# Substitutions in a minibinder directed at a DUF4286 family protein

The surface covered by the binder comprised one face of a target helix, bearing a leucine and two arginines, and the loops on either side of it. The target was a DUF4286 family protein from Hyphomicrobiales, possibly a single domain of it, and the binder was a 93-residue minibinder.

Target sequence: MTFKYSVTLPISGGNKLRRFREWADAHLPELSYSLPHQTPIKTETMTVRLLTLDDRALVLRTFASAPLN

Starting binder sequence: QVTLDEFFSTERFRRRYPSSIARRLYNIIAGEESPERKAQHLETLNRAYRGELSDSELNEFAYNLIVSSMTSAELRRGSSAAVEDIRFLESLQ

Here is the predicted structure of the unmutated complex.
Amino acid sequence: MTFKYSVTLPISGGNKLRRFREWADAHLPELSYSLPHQTPIKTETMTVRLLTLDDRALVLRTFASAPLN
Amino acid sequence: QVTLDEFFSTERFRRRYPSSIARRLYNIIAGEESPERKAQHLETLNRAYRGELSDSELNEFAYNLIVSSMTSAELRRGSSAAVEDIRFLESLQ
């Protein structure tokens, strides 16, 4: 599988991977994604890789209606 | 500078983390095929060894390393030894 699409989401603060996993389980439980190896606390975003352009659009749409805290 | 054996044998690490987590992190870092990513992980361990990482930062490093080594399907199943290690790390957050 190749995760050739990416989305950069406004996620600031610590524990970004845990918070994203919880968000994805709640809102997009069937989404396939690849997580970054490092998520610096000082950045205000996180980039997630996705399988398809449709998945990217779905994440953007879903995040807009239910942002991650 | 610090070796994996030296880091995972430190009192700071062993007092806080069970041996299952030490073994898992060792295997992930030792098995890393990207020289750049391996060097980044080793530098983070060097910083921790020098006292430049808080306990929270070290815990987040361990969590991220384990979680990023798994597929989203594996993470969702909730029934592996890796998931137990993740739950332990979450209890420290």

All structures and effects on binding reported here were computed, not measured in experiments. Each mutant of the binder was made from, and compared with, the parent sequence, meaning the best design up to that point. Substitutions were carried forward only where stated.

## The central helix and its surroundings

The first mutant had isoleucine in place of Val67, which lay against target Arg21, and asparagine in place of Ser68, which touched and hydrogen-bonded to target His37. Versus the parent sequence, it was predicted to bind far worse. No reliable complex emerged. Both side chains had grown, so crowding was plausible, although neither substitution could be singled out.

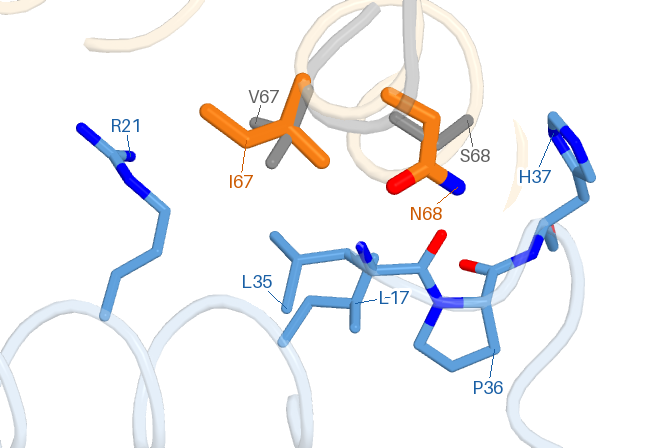
Isoleucine in place of Val67 and asparagine in place of Ser68 (old side chains gray, new ones orange), with target Leu17, Arg21 and His37 in blue. The close-ups each come from a single predicted structure, whose polar contacts are dashed; the text goes by what most predictions agree on, which may be fewer bonds.

Alanine was put in place of both Glu60, which hydrogen-bonded to the backbone of target Asn15, and Leu75, which rested on target Arg21. Carrying this pair, the binder was expected to bind much less well than the parent sequence. Its position on the target became uncertain. The short methyl groups probably could not reach either partner.

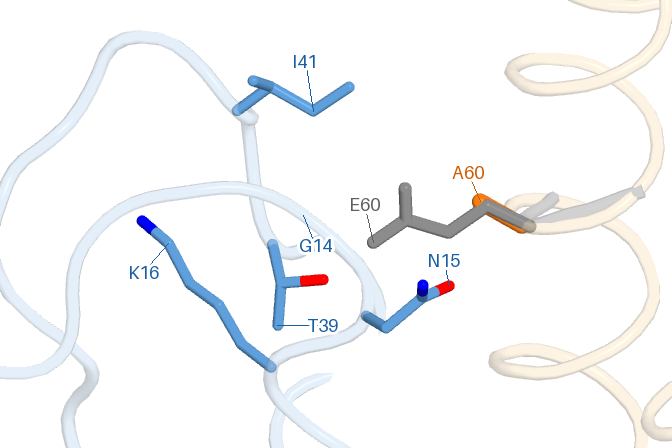
Alanine in place of Glu60, with target Gly14, Asn15 and Lys16.

Another mutant had alanine in place of both Gln40, which grazed target Gln38, and Glu84, which had no persistent target contact. The computed effect on binding was about neutral. Ala40 still grazed target Gln38 and Ala84 made no lasting contact, suggesting that neither original side chain contributed much in this background.

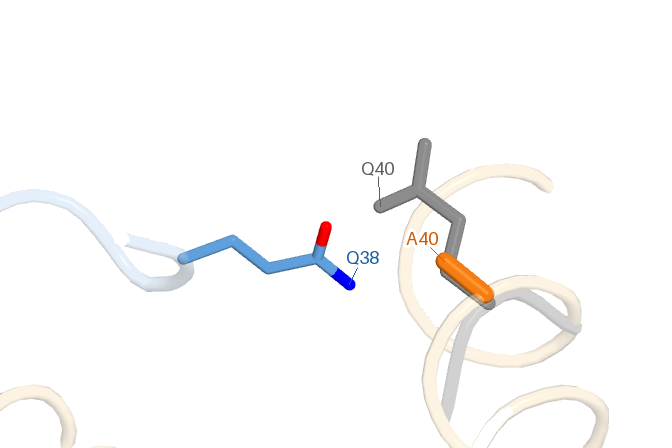
Alanine in place of Gln40, with target Gln38.

Glutamine was tried in place of Val83, a helical residue with no stable contact to the target. Adding it was expected to make binding tighter, and this mutant became the parent sequence. Gln83 did not engage the target either, so the contacts did not explain the gain. Glutamine generally suits a helix better than branched valine does, and may have steadied the binder's fold.

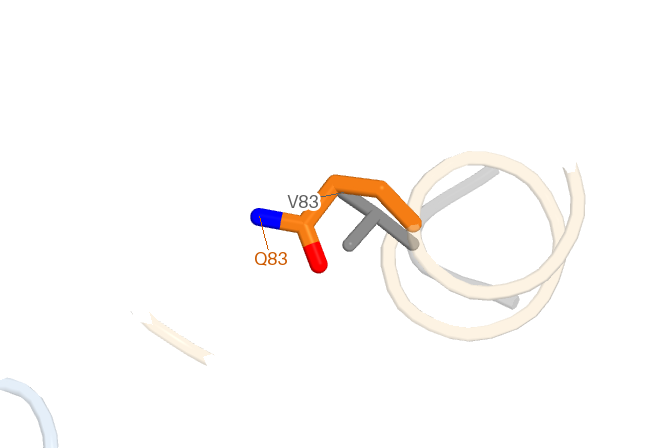
Glutamine in place of Val83 in the binder.

Glutamate in place of Tyr63 was combined with glycine in place of Asn64. The tyrosine had packed against target Leu17 and Arg18 and hydrogen-bonded to target Arg21, while the asparagine had touched target Leu17 and hydrogen-bonded to target Thr39. In our computational screen, the pair was predicted to weaken binding greatly. The resulting contacts could not be assigned with confidence. Losing the aromatic ring may have uncovered the target leucine, and glycine may have loosened the binder helix.

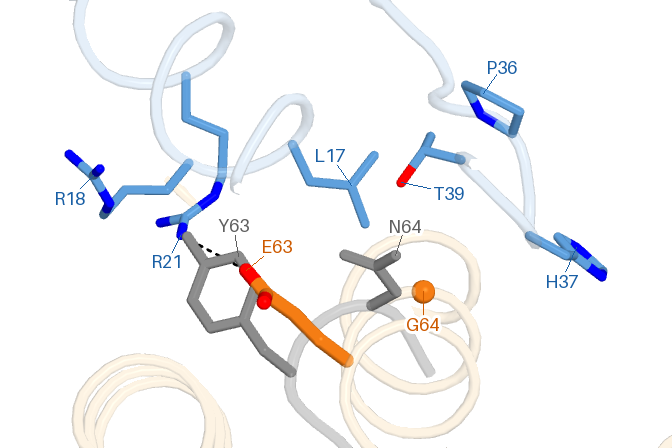
Glutamate in place of Tyr63 and glycine in place of Asn64, with target Leu17, Arg18, Arg21 and Thr39.

Glutamate in place of Tyr63, the residue lying on the target helix, was also paired with asparagine in place of Glu60, the partner of the target Asn15 backbone. Computationally, this binder compared very unfavorably with the parent sequence. It adopted no well-defined binding mode. Both Glu63 mutants suggested that a negative charge near the target arginines could not replace ring packing, though neither isolated that change.

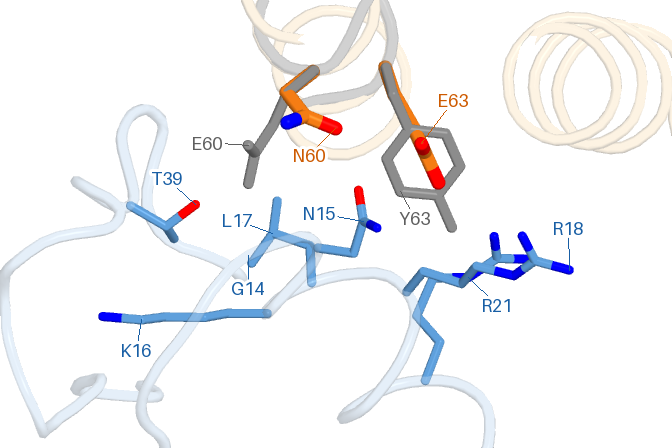
Glutamate in place of Tyr63 and asparagine in place of Glu60, with target Asn15, Leu17, Arg18 and Arg21.

## Around the target's helical arginines

Tyrosine was introduced in place of Gln93, the binder's C-terminal residue, which hydrogen-bonded to target Arg18. Relative to the parent sequence, modelled binding was far worse. The complex could not be placed reliably. A bulky, rigid ring may have fitted poorly where a flexible amide had met the arginine.

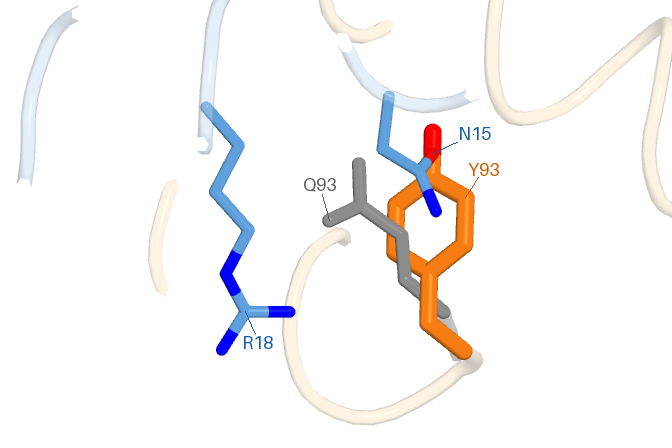
Tyrosine in place of Gln93, with target Asn15 and Arg18.

Serine in place of Thr44, which only brushed target Gln38, came with glutamate in place of Val67, which sat against target Leu17 and Arg21. With these substitutions, the binder was predicted to bind far more weakly than the parent sequence. No trustworthy arrangement was found. Pressing a carboxylate against the target leucine seemed the likelier cost, although the serine was not tested alone.

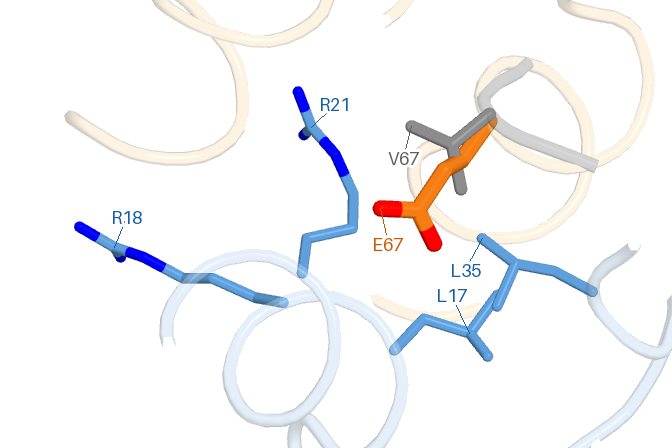
Glutamate in place of Val67, with target Leu17, Arg21 and Leu35.

The next mutant had phenylalanine in place of Tyr63, a hydrogen-bond partner of target Arg21, and leucine in place of Glu90. The glutamate had formed a salt bridge with target Arg21 and met target Arg18 through packing and a backbone hydrogen bond. The predicted effect on binding was strongly negative. The bound geometry was left unresolved. Both substitutions removed polar groups that had engaged target Arg21, probably leaving its charge poorly satisfied.

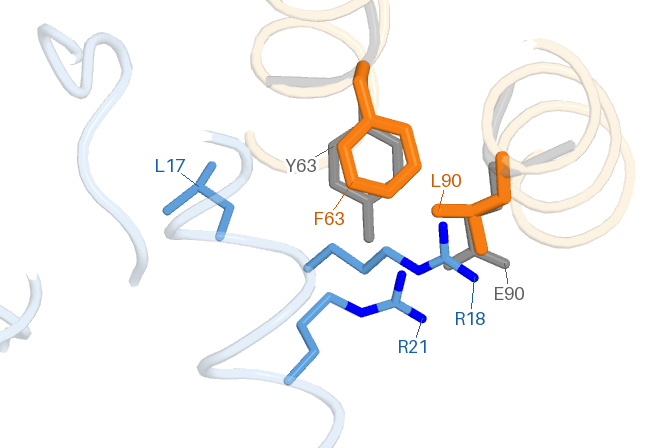
Phenylalanine in place of Tyr63 and leucine in place of Glu90, with target Leu17, Arg18 and Arg21.

## The long target loop and the binder's connecting loops

Tyrosine in place of Ser72 was combined with isoleucine in place of Arg76. The serine had lain against target Tyr33 and hydrogen-bonded to its backbone. The arginine had formed a salt bridge with target Asp25, hydrogen-bonded to the backbone of target Leu28, Pro29 and Leu31, and touched target Pro29 and Glu30. Adding the pair was expected to make binding much weaker. No dependable complex resulted. An isoleucine side chain cannot donate hydrogen bonds, and tyrosine may have been too large to sit so near the target backbone.

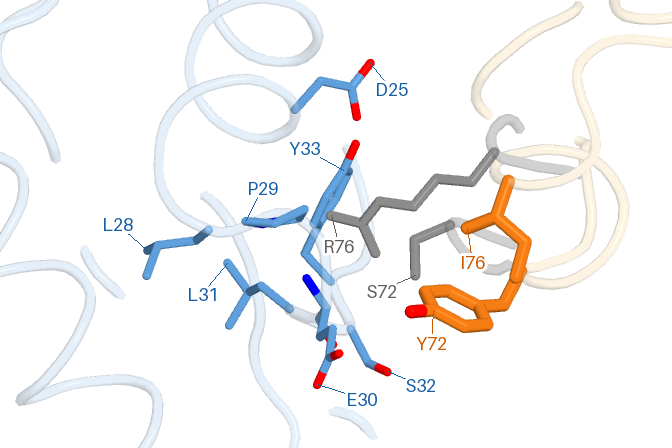
Tyrosine in place of Ser72 and isoleucine in place of Arg76, with target Asp25, Pro29, Leu31 and Tyr33.

Isoleucine was put in place of Leu53, a loop residue without lasting target contact. In the screen, it was predicted to leave binding essentially unchanged. Ile53 likewise stayed off the target, and although binder Val67 lost its packing against target Leu17, this had no evident cost.

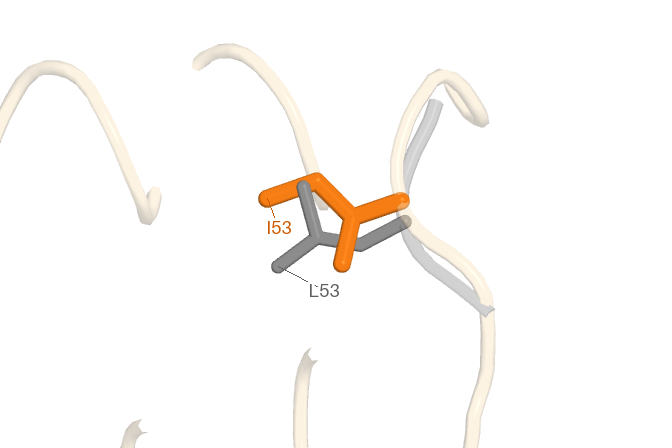
Isoleucine in place of Leu53 in the binder.

In the loop after the binder's central helix, glycine went in place of Ser69 and alanine in place of Met70. Neither original residue had engaged the target consistently. Computationally, the mutant bound favorably compared with the parent sequence, and both substitutions were carried forward. Gly69 made backbone-to-backbone hydrogen bonds with target Leu35 and Pro36, as Ala70 did with target Leu35. Smaller residues, helped by glycine's conformational freedom, probably let the main chains approach, but the credit could not be divided.

The surrounding interface also shifted. Binder Val67 traded target Arg21 for target Leu35, while binder Arg37 and Glu60 gained packing against target Gln38 and Asn15, respectively. Binder Ser68 lost its hydrogen bond to target His37, and binder Arg76 its salt bridge to target Asp25.

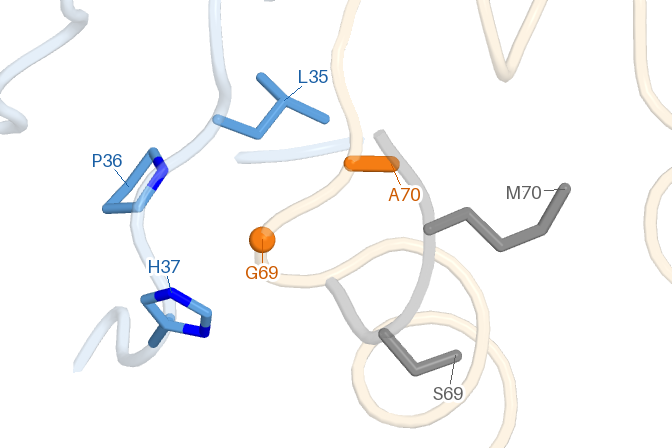
Glycine in place of Ser69 and alanine in place of Met70, with target Leu35, Pro36 and His37.

Valine in place of Gln40, by then hydrogen-bonded to target Gln38, accompanied leucine in place of Ala70, the backbone partner of target Leu35. Against the parent sequence, this mutant was modelled as binding far worse. Val40 scarcely reached target Gln38, Leu70 disengaged, binder Val67 and Gly69 lost their contacts with target Leu35, and binder Arg37 came off target Gln38. A restored salt bridge from binder Arg76 to target Asp25 and a hydrogen bond from binder Gln93 to target Arg18 did not compensate. Leucine, like the earlier methionine, may have been too bulky for backbone pairing, though the valine could also have contributed.

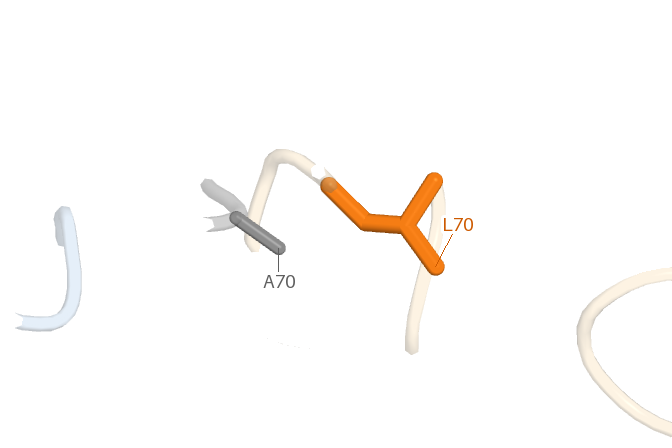
Leucine in place of Ala70 in the binder.

## Polar contacts at the edges

Glycine alone was put in place of Glu60, which lay against target Gly14 and Asn15 and hydrogen-bonded to the latter's backbone. Carrying it, the binder was predicted to bind much worse than the parent sequence. Gly60 kept only marginal contact with target Asn15, and binder Tyr63 lost its packing on target Leu17. The glutamate's reach probably anchored this edge, consistent with the earlier mutants containing the shorter alanine or asparagine.

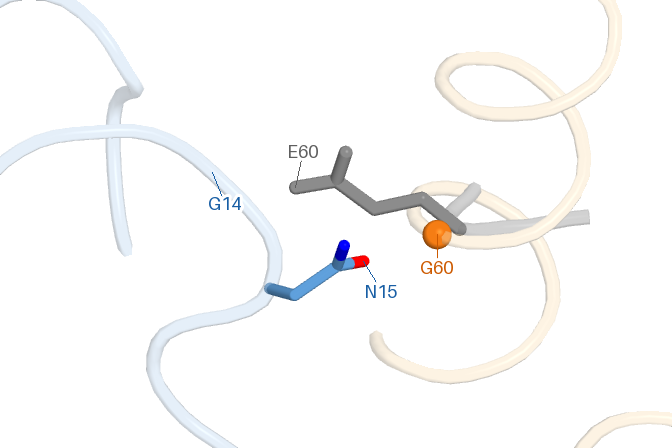
Glycine in place of Glu60, with target Gly14 and Asn15.

Valine was tested in place of Arg76, which hydrogen-bonded to the backbone of target Pro29 and Leu31. Its computed effect on binding was sharply negative. The binder had no clear placement on the target. Because the parent sequence already lacked the salt bridge to target Asp25, the arginine's value probably lay in reaching backbone carbonyls, which neither valine nor isoleucine could bond to through its side chain.

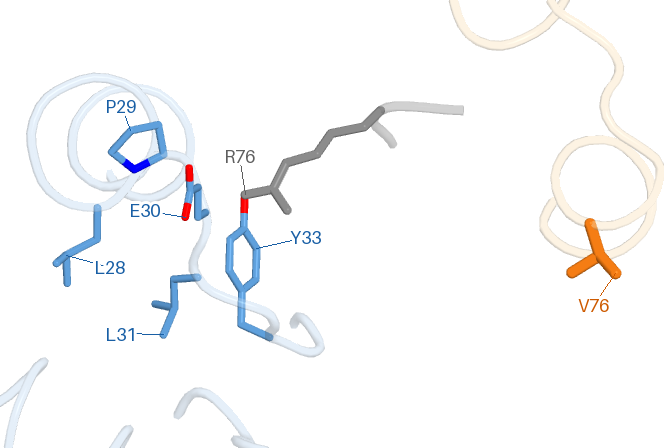
Valine in place of Arg76, with target Pro29, Glu30 and Leu31.

## Around target Leu35 to Gln38

Aspartate in place of Asn64, which touched target Leu17, was combined with glycine in place of Ser68, which rested on target His37. Adding these was expected to tighten binding, and the mutant became the parent sequence. Asp64 kept the contact with target Leu17, while Gly68 only skimmed target Leu17, Pro36 and His37. These contacts did not account for the gain. Glycine may have eased the turn out of the helix, or aspartate may have complemented the target's nearby positive charges.

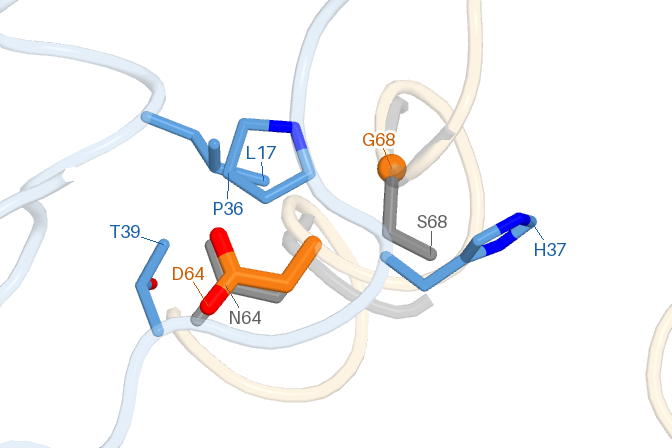
Aspartate in place of Asn64 and glycine in place of Ser68, with target Leu17, Pro36 and His37.

Arginine was introduced in place of Gln40, the hydrogen-bond partner of target Gln38. Our screen predicted little or no change in binding. Arg40 preserved the hydrogen bond and also packed against target Gln38. Together with the earlier alanine, this suggested a tolerant position where extra contact added little.

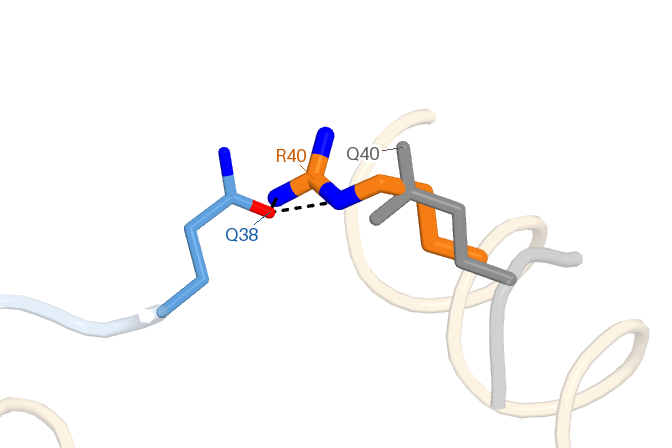
Arginine in place of Gln40, with target Gln38.

Valine was put in place of Gly69, whose backbone paired with that of target Leu35 and Pro36. Computationally, this binder fared very unfavorably beside the parent sequence. No credible bound structure was obtained. A branched side chain probably obstructed the close approach or restricted the loop's conformation.

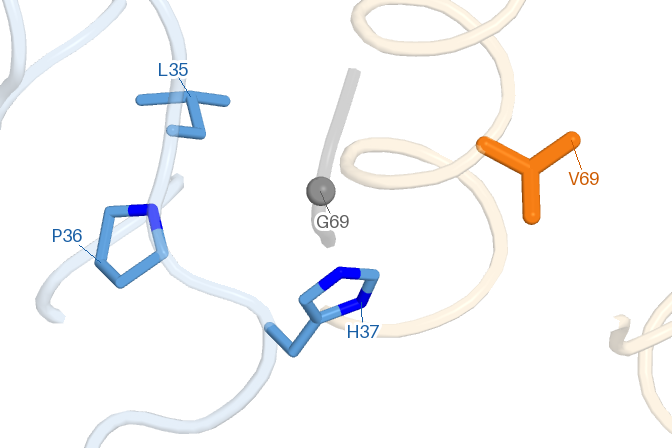
Valine in place of Gly69, with target Leu35, Pro36 and His37.

Isoleucine was also tried in place of Gly69, at the same backbone contact with target Leu35 and Pro36. Versus the parent sequence, it was predicted to bind far worse. The complex was again poorly defined. Since the original serine had also lacked this pairing, the position appeared to favor having no side chain.

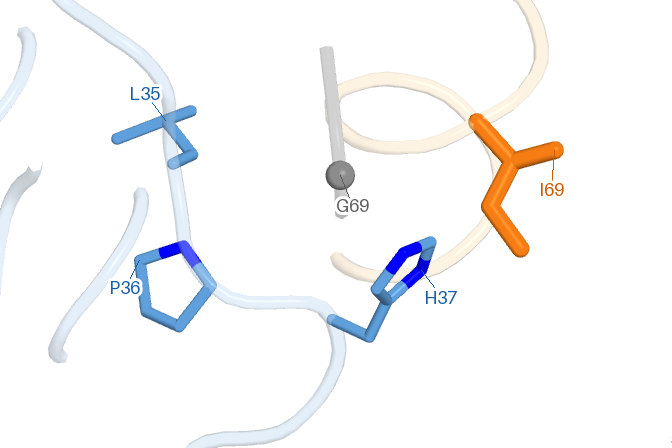
Isoleucine in place of Gly69, with target Leu35, Pro36 and His37.

## The interface as a whole

The best design had aspartate in place of Asn64, glycine in place of both Ser68 and Ser69, alanine in place of Met70 and glutamine in place of Val83. It was predicted to bind far better than the starting design, and its interface was modelled with confidence.

Best binder sequence: QVTLDEFFSTERFRRRYPSSIARRLYNIIAGEESPERKAQHLETLNRAYRGELSDSELNEFAYDLIVGGATSAELRRGSSAAQEDIRFLESLQ

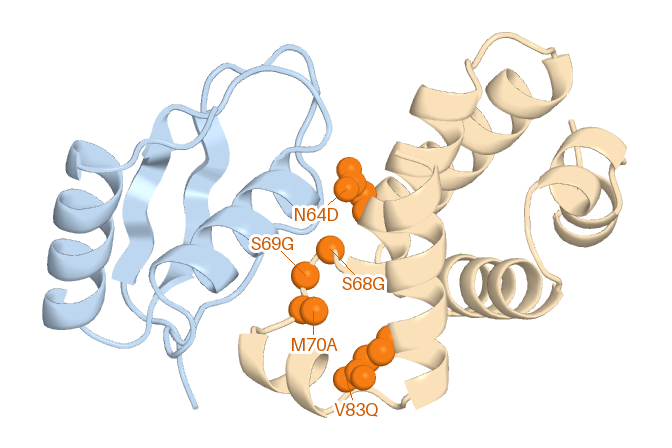
The whole final complex, with the target pale blue, the binder pale orange and side chains differing from the start as orange spheres.

The predictions favored a binder that covered the target helix with nonpolar surface and hydrogen-bonded to the backbone of the flanking loops. On the helix, binder Tyr63, Val67 and Leu75 supplied packing around target Leu17 and Arg21, while the tyrosine hydroxyl and binder Glu90 offered polar partners to the target arginines. The evidence for these residues came from paired substitutions. Single substitutions supported a long acidic side chain at binder position 60, a long hydrogen-bond donor such as arginine at 76, glycine at 69 and glutamine over tyrosine at 93.

Along target Tyr33 to His37, the predictions favored small binder residues, with Gly68, Gly69, Ala70 and Ser72 apparently allowing the main chains to meet. Asp64 and Gln83 belonged to the preferred binder for reasons the contacts left unclear, and binder positions 40, 53 and 84 tolerated some change. The changes to avoid, as modelled, were bulk or branching in the binder's 68–70 loop, shortening Glu60 or Arg76 and, less certainly, placing charge at 63 or 67 or removing the polar partners of the target arginines.